# Side-chain swaps in a nanobody against DrrA

The target is the response regulator DrrA from Bacteroidota.

Target sequence: MKKKVLLCDNDPDIIEIVSLILSGKGFQVFISTNCEEVPQKIDKYDPDLIIMDLWIPEMGGEKATVLLKNTPKYQDIPVIILSANNEIENISKRSGADGFIAKPFEIKELVDKINSYINGGAK

Starting nanobody, numbered sequentially along the chain: EVQLVESGGGLVQPGRSLTLSCAASGSISDDYVMGWYRQAPGKQRELVAAIADEATYYADSVKGRFTISRDNAKNSIYLQMNSLRPEDTALYYCARIERLQHGPDYWGQGTQVTVSS

Predicted starting complex, target first:
Amino acid sequence: MKKKVLLCDNDPDIIEIVSLILSGKGFQVFISTNCEEVPQKIDKYDPDLIIMDLWIPEMGGEKATVLLKNTPKYQDIPVIILSANNEIENISKRSGADGFIAKPFEIKELVDKINSYINGGAK
Amino acid sequence: EVQLVESGGGLVQPGRSLTLSCAASGSISDDYVMGWYRQAPGKQRELVAAIADEATYYADSVKGRFTISRDNAKNSIYLQMNSLRPEDTALYYCARIERLQHGPDYWGQGTQVTVSS
């Protein structure tokens, strides 16, 4: 059974390339382009992991992550924050995210991080 | 360092086919994307097709007409372009993506494709 990743980002280049990479590695990828869709997409697709961009409209990825981690139905789904923001480590910690990846990132870095959460839980 | 060299461009009539080739030299990382971009006169460069492992991507404007493929023995990728249209006229670039934020890490010089009667 393919593992499922929900990618929450509204940058078309990130969406297209990340989806291609993960599909090539055997993941099934679903897209959300705004924070409002995220709970509906989780309910519909049951993702094994969420990649959350900080600059996703409306409330932003930090607040969306806080909401997910404080909602019992969603709190156990790993969330990786993806951002160029130099405060990404602090934002990740205070939001309750399971990890983070700073932009720019190598494709290998992304794949390794996802595998660490899907295959082994905590890193 | 990676170098990318495109070939196979030219002038063709609408409805005809053309195959572009891109030879890569230099070291190959385990995790990267190869792609074809194009830039029409007065337009921004756009992703046309990409390949990562066995997965492929095609822009809607070329889906069903273009096929990207890879030959690892020759360290090359190809773009088979069928049913060419005048709007496919562009400078076509081979590209390699190892990092994500702002597009490809390596570009070729480009090969011109012109589709005209």

Every structure and binding outcome here is a computed prediction, not a measurement.

## 1. E to F at position 98

Engineered into the starting nanobody, our first reference, the swap of E to F at position 98 is predicted to loosen binding. In the reference, E98 in CDR3 makes a backbone-to-backbone hydrogen bond with target I107. With F98, the nanobody cannot be placed reliably on the target. A backbone bond needs no particular side chain, so the contacts do not explain the loss. E98 stays.

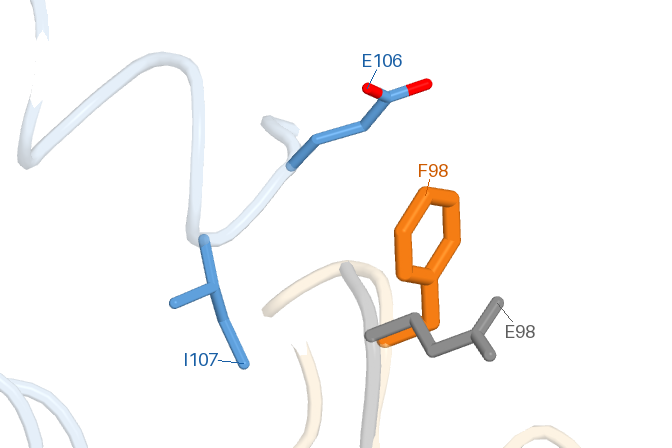
E to F at position 98 near target E106 and I107, with the old side chain in gray, the new one in orange and target residues in blue. Each close-up shows one of several predicted models, with close polar atoms joined by dashes; the text counts only contacts that most of the models share.

## 2. E to D at position 98

Carrying E to D at position 98, the modelled complex appears far less stable than the reference. Aspartate keeps the negative charge on a side chain one carbon shorter, yet the pose with its backbone bond to target I107 gives way to an uncertain one. Charge alone seems insufficient here, and even a conservative swap can be costly. E98 is retained.

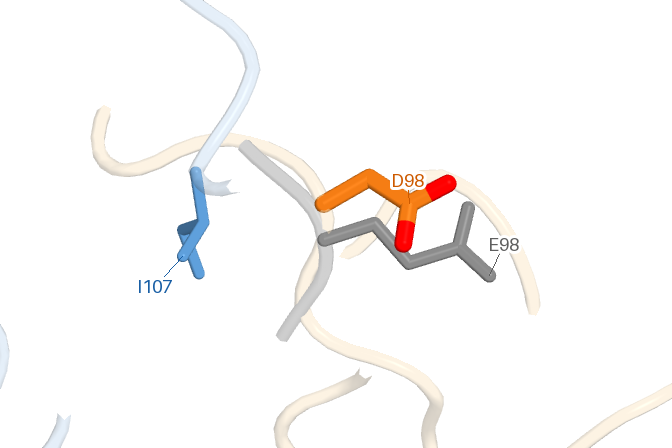
E to D at position 98, beside target I107.

## 3. D to N at position 31

Against the target, the variant with D to N at position 31 is predicted to perform on par with the reference. D31 in CDR1 forms a salt bridge with target K25 and rests against target I107 and K108. The neutral amide keeps the packing and gives up the bridge, which suggests that this charge pair contributes little. The reference is unchanged.

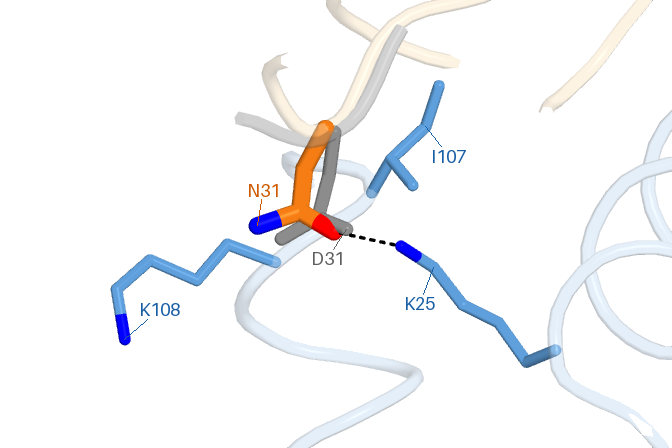
D to N at position 31, with target K25, I107 and K108.

## 4. A to V at position 55

The nanobody is altered by A to V at position 55, and its predicted grip loosens sharply. A55 in CDR2 sits against target S23, whereas the valine variant has no dependable pose. One plausible reading is that this spot has room for a methyl group but not for a branched side chain. A55 stays.

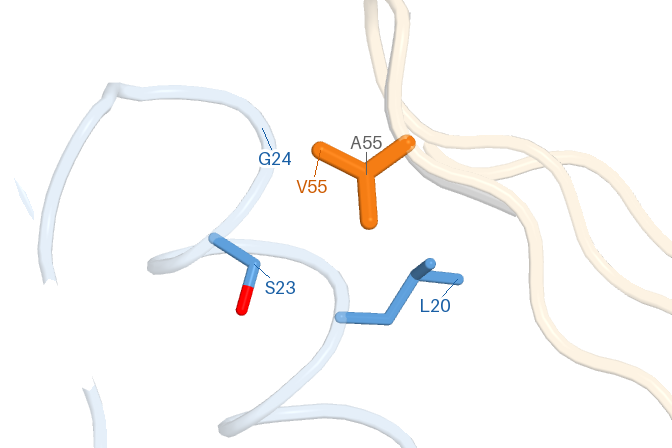
A to V at position 55, laid onto the earlier design's pose, with target L20, S23 and G24.

## 5. Y to G at position 32

For Y to G at position 32, predicted affinity is essentially flat. This CDR1 residue only grazes target I107, with or without its ring. Elsewhere, nanobody R99 trades contact with target F105 for P104, and nanobody Q101 leaves target K103. Removing so large a side chain with so little effect implies that it carries little of the interface. The swap is not kept.

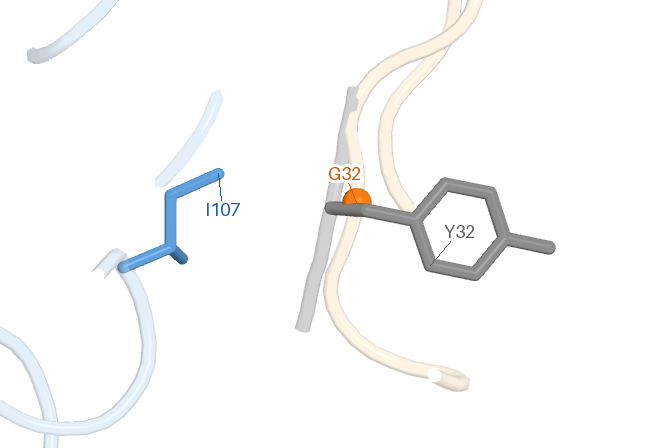
Y to G at position 32, near target I107.

## 6. L to T at position 100

Introduced into the reference, L to T at position 100 weakens predicted binding. L100 in CDR3 lies against the hydrophobic target residues I14, I17 and F105, and its backbone hydrogen-bonds to that of F105. The threonine variant yields no trustworthy pose to inspect. Its hydroxyl is probably a poor match for this patch, since burying a polar group without a partner costs energy. The reference keeps its leucine.

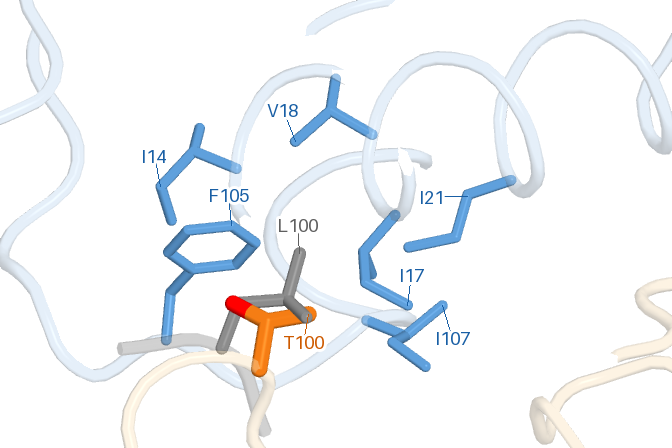
L to T at position 100, among target I14, I17, V18, I21, F105 and I107.

## 7. A to F at position 52

With A to F at position 52, the computed complex appears far more stable than the reference. A52 in CDR2 reaches only target L20. The phenyl ring keeps that contact and extends across target I21, G24, K25 and I107. Glycine has no side chain, so target G24 likely leaves a hollow on the helix where a ring can lie and bury nonpolar surface.

Nanobody V33 also gains contact with target I17, and nanobody L100 with target V18. Nanobody D31 loses its salt bridge to target K25 and its packing against I107 and K108, a price apparently well covered. This variant becomes the reference.

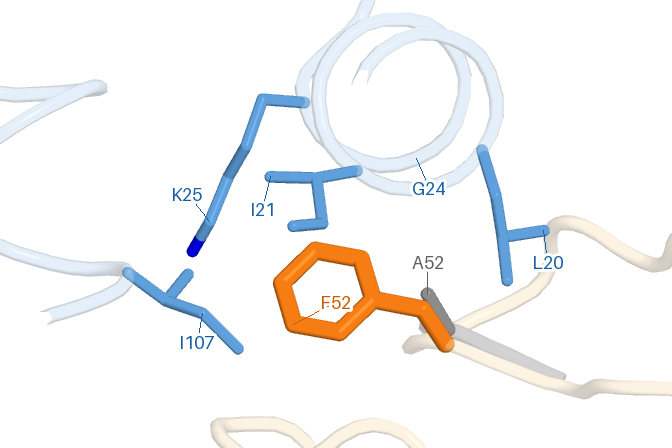
A to F at position 52, with target L20, I21, G24, K25 and I107.

## 8. Y to N at position 57

The variant with Y to N at position 57 is expected to bind about as well as the reference. Y57 in CDR2 leans on target E16. Asparagine instead hydrogen-bonds to the backbone of E16 and touches target L20. The two arrangements seem to be of similar worth, so a new hydrogen bond need not be a net gain. Y57 stays.

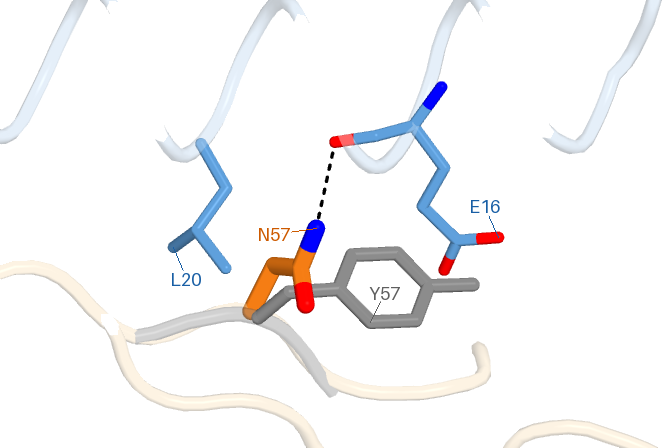
Y to N at position 57, with target E16 and L20.

## 9. L to V at position 100

Changing L to V at position 100 tightens the nanobody's predicted grip. In the current reference, L100 contacts target I17, V18, I21 and F105. Valine retains only the packing and backbone hydrogen bond with F105. Meanwhile, nanobody Y57 gains a hydrogen bond to target E16, and nanobody V33 loses touch with target I17.

The reduced packing does not explain the gain, though a compact, branched side chain may help hold the backbone in its bonding shape. Valine closely resembles threonine in shape, with a methyl in place of the hydroxyl. Their opposite outcomes suggest a need for nonpolar character, although they are tested on different references. V100 joins F52 in the reference.

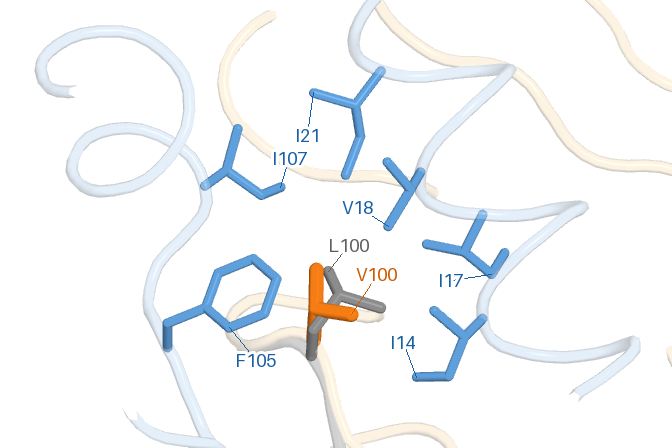
L to V at position 100, among target I14, I17, V18, I21, F105 and I107.

## 10. Y to F at position 32

For Y to F at position 32, computed affinity holds roughly level. Either ring merely brushes target I107, so the tyrosine hydroxyl has no evident job at the interface. This agrees with the glycine variant at the same position. The reference keeps Y32.

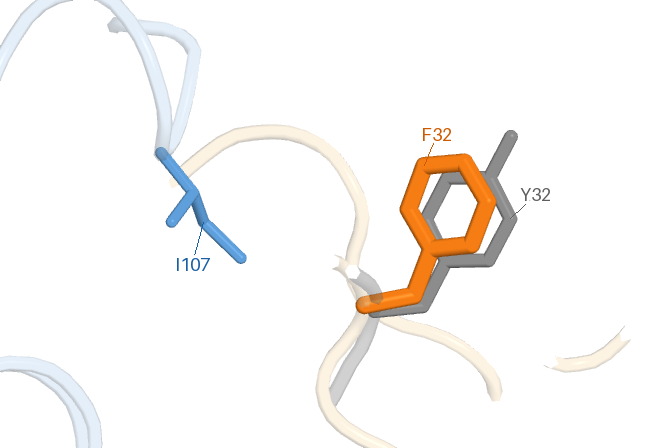
Y to F at position 32, near target I107.

## 11. H to N at position 102

Built into the reference, H to N at position 102 is predicted to leave binding about the same. H102 in CDR3 makes only glancing contact with target D11 and D13, and asparagine has no lasting contact at all. The histidine apparently draws little benefit from those nearby acidic residues. The swap is not carried forward.

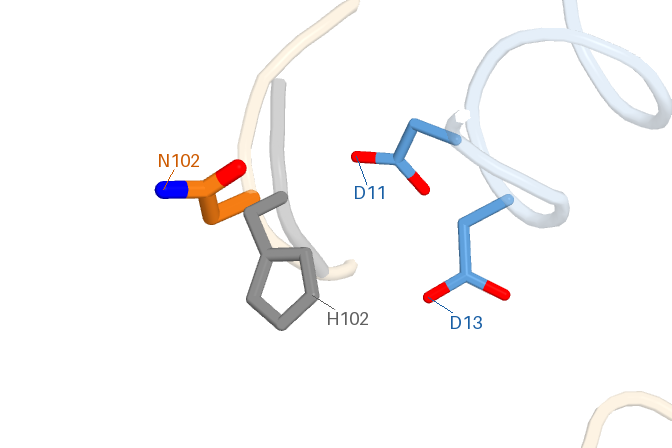
H to N at position 102, with target D11 and D13.

## 12. F to V at position 52

Carrying F to V at position 52, the modelled complex looks far less stable than the reference. Like the original alanine, valine reaches only target L20, giving up I21, G24, K25 and I107. Nanobody V33 also loses target L20, and nanobody A55 loses target S23. A salt bridge forms between nanobody D53 and target K25 but does not make up the difference. Position 52 seems to need the reach of the ring as well as hydrophobicity, and F52 stays.

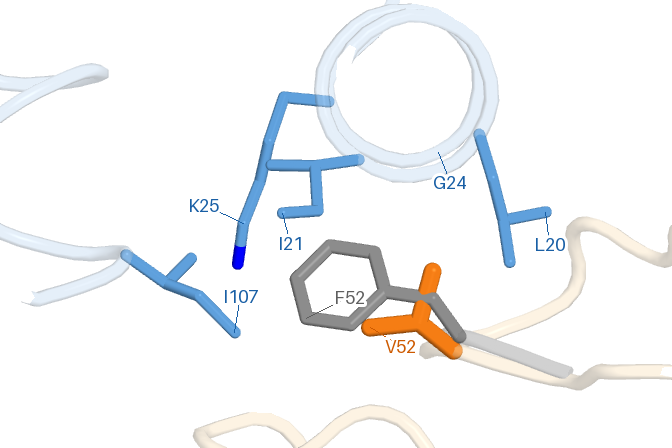
F to V at position 52, with target L20, I21, G24, K25 and I107.

## 13. D to Y at position 31

Against the target, the variant with D to Y at position 31 performs much like the reference in the prediction. D31 now only skims target I107. Tyrosine lies against target K25, I107 and K108, and nanobody D53 gains a salt bridge to K25. The added contacts bring no clear advantage, which, together with the asparagine result, points to a tolerant position. D31 is retained.

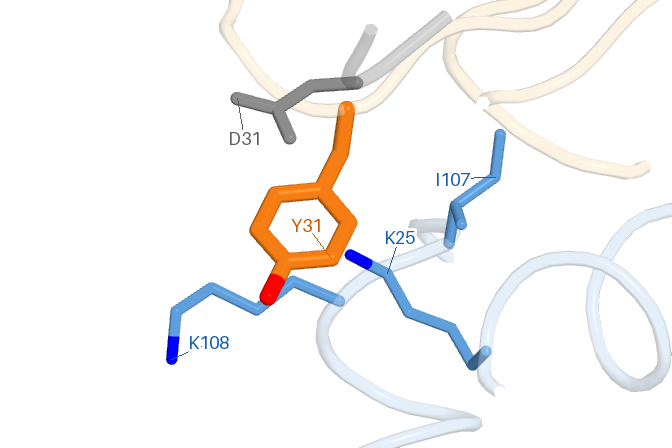
D to Y at position 31, with target K25, I107 and K108.

## 14. I to T at position 51

The nanobody is altered by I to T at position 51, and its expected grip stays much as it was. Both residues make only marginal contact with target L20. Although this CDR2 position adjoins nanobody F52, neighbors in a strand tend to point in opposite directions, which may be why a polar group is tolerated. I51 stays.

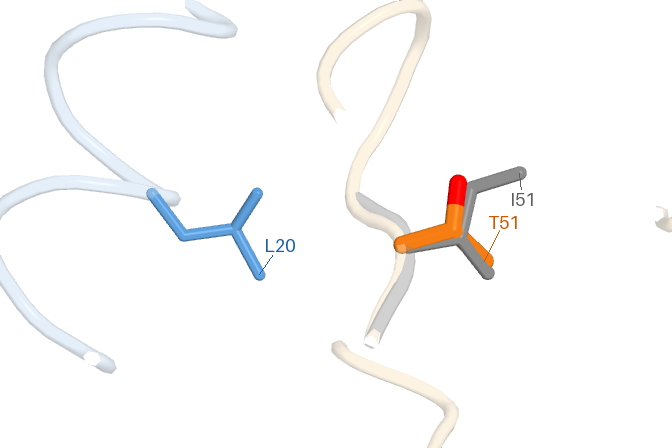
I to T at position 51, near target L20.

## 15. Q to G at position 101

For Q to G at position 101, predicted affinity goes up. Q101 in CDR3 rests on target P104, while glycine scarcely reaches target I14 and P104. The new packing appears elsewhere: nanobody H102 settles against target P104, and nanobody V33 regains target I17. Glycine removes bulk and permits unusual backbone angles, so it may let the loop seat its neighbors better. G101 enters the reference.

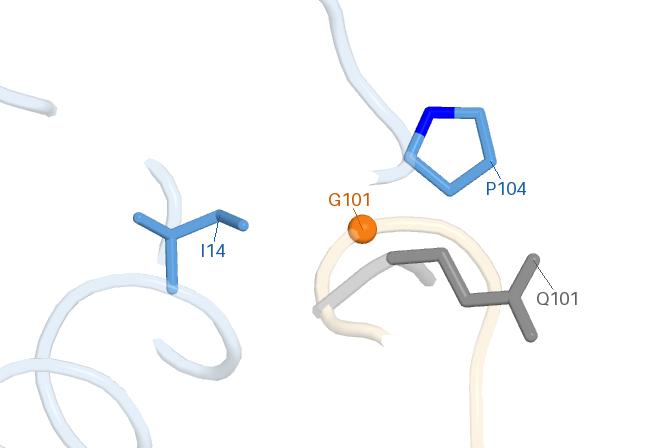
Q to G at position 101, with target I14 and P104.

## 16. A to R at position 50

Engineered into the reference, A to R at position 50 roughly preserves predicted binding. A50 in CDR2 hardly meets target L20, whereas arginine forms salt bridges with target D13 and E16 and lies along I17 and L20. Nanobody D31 also regains its bridge to target K25, and nanobody A55 reaches target L20.

In exchange, target E16 loses its packing with framework residue L47 and its hydrogen bond with Y57, both on the nanobody. Those losses, plus the cost of stripping water from charged groups, may cancel the gains. A50 stays.

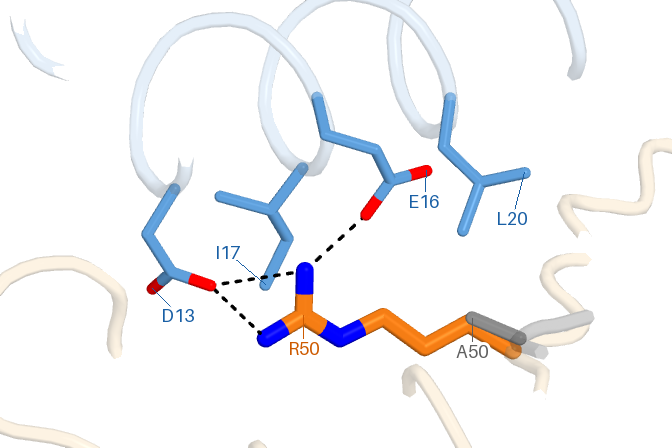
A to R at position 50, with target D13, E16, I17 and L20.

## The resulting design

The best design carries A to F at position 52, L to V at position 100 and Q to G at position 101. It is predicted to bind far better than the starting nanobody, and its interface is modelled with confidence.

Final sequence: EVQLVESGGGLVQPGRSLTLSCAASGSISDDYVMGWYRQAPGKQRELVAAIFDEATYYADSVKGRFTISRDNAKNSIYLQMNSLRPEDTALYYCARIERVGHGPDYWGQGTQVTVSS

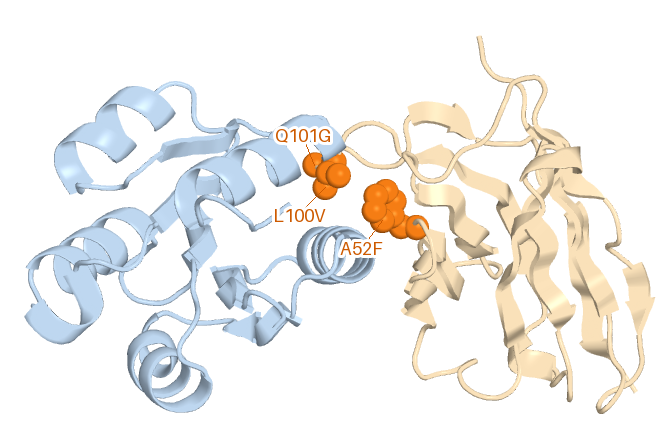
The whole final complex, with the target in pale blue, the nanobody in pale orange and the side chains that differ from the start as orange spheres.

## What this target wants from a binder

The predictions favor well-fitted nonpolar contact with the target helix bearing I17, L20 and I21, and with the target stretch from P104 to I107. Nanobody position 52 gives the largest gain, with a phenyl ring spanning surface that alanine and valine cannot reach. Position 100 does best with compact, nonpolar valine, whose backbone pairs with target F105, and glycine is preferred beside it at 101.

Around this core, nanobody V33 and I97 cover the helix, L47 and Y57 meet target E16, and nanobody R99 and H102 lie on the target loop. The predictions also favor keeping the small alanine at nanobody position 55 and, for reasons the contacts leave unclear, glutamate at 98.

The swaps tried at nanobody positions 31, 32, 50, 51, 57 and 102 make little predicted difference, even when they add salt bridges or hydrogen bonds. The choices to avoid, by these predictions, are a small side chain at 52, valine at 55, phenylalanine or aspartate at 98, and polar threonine at 100.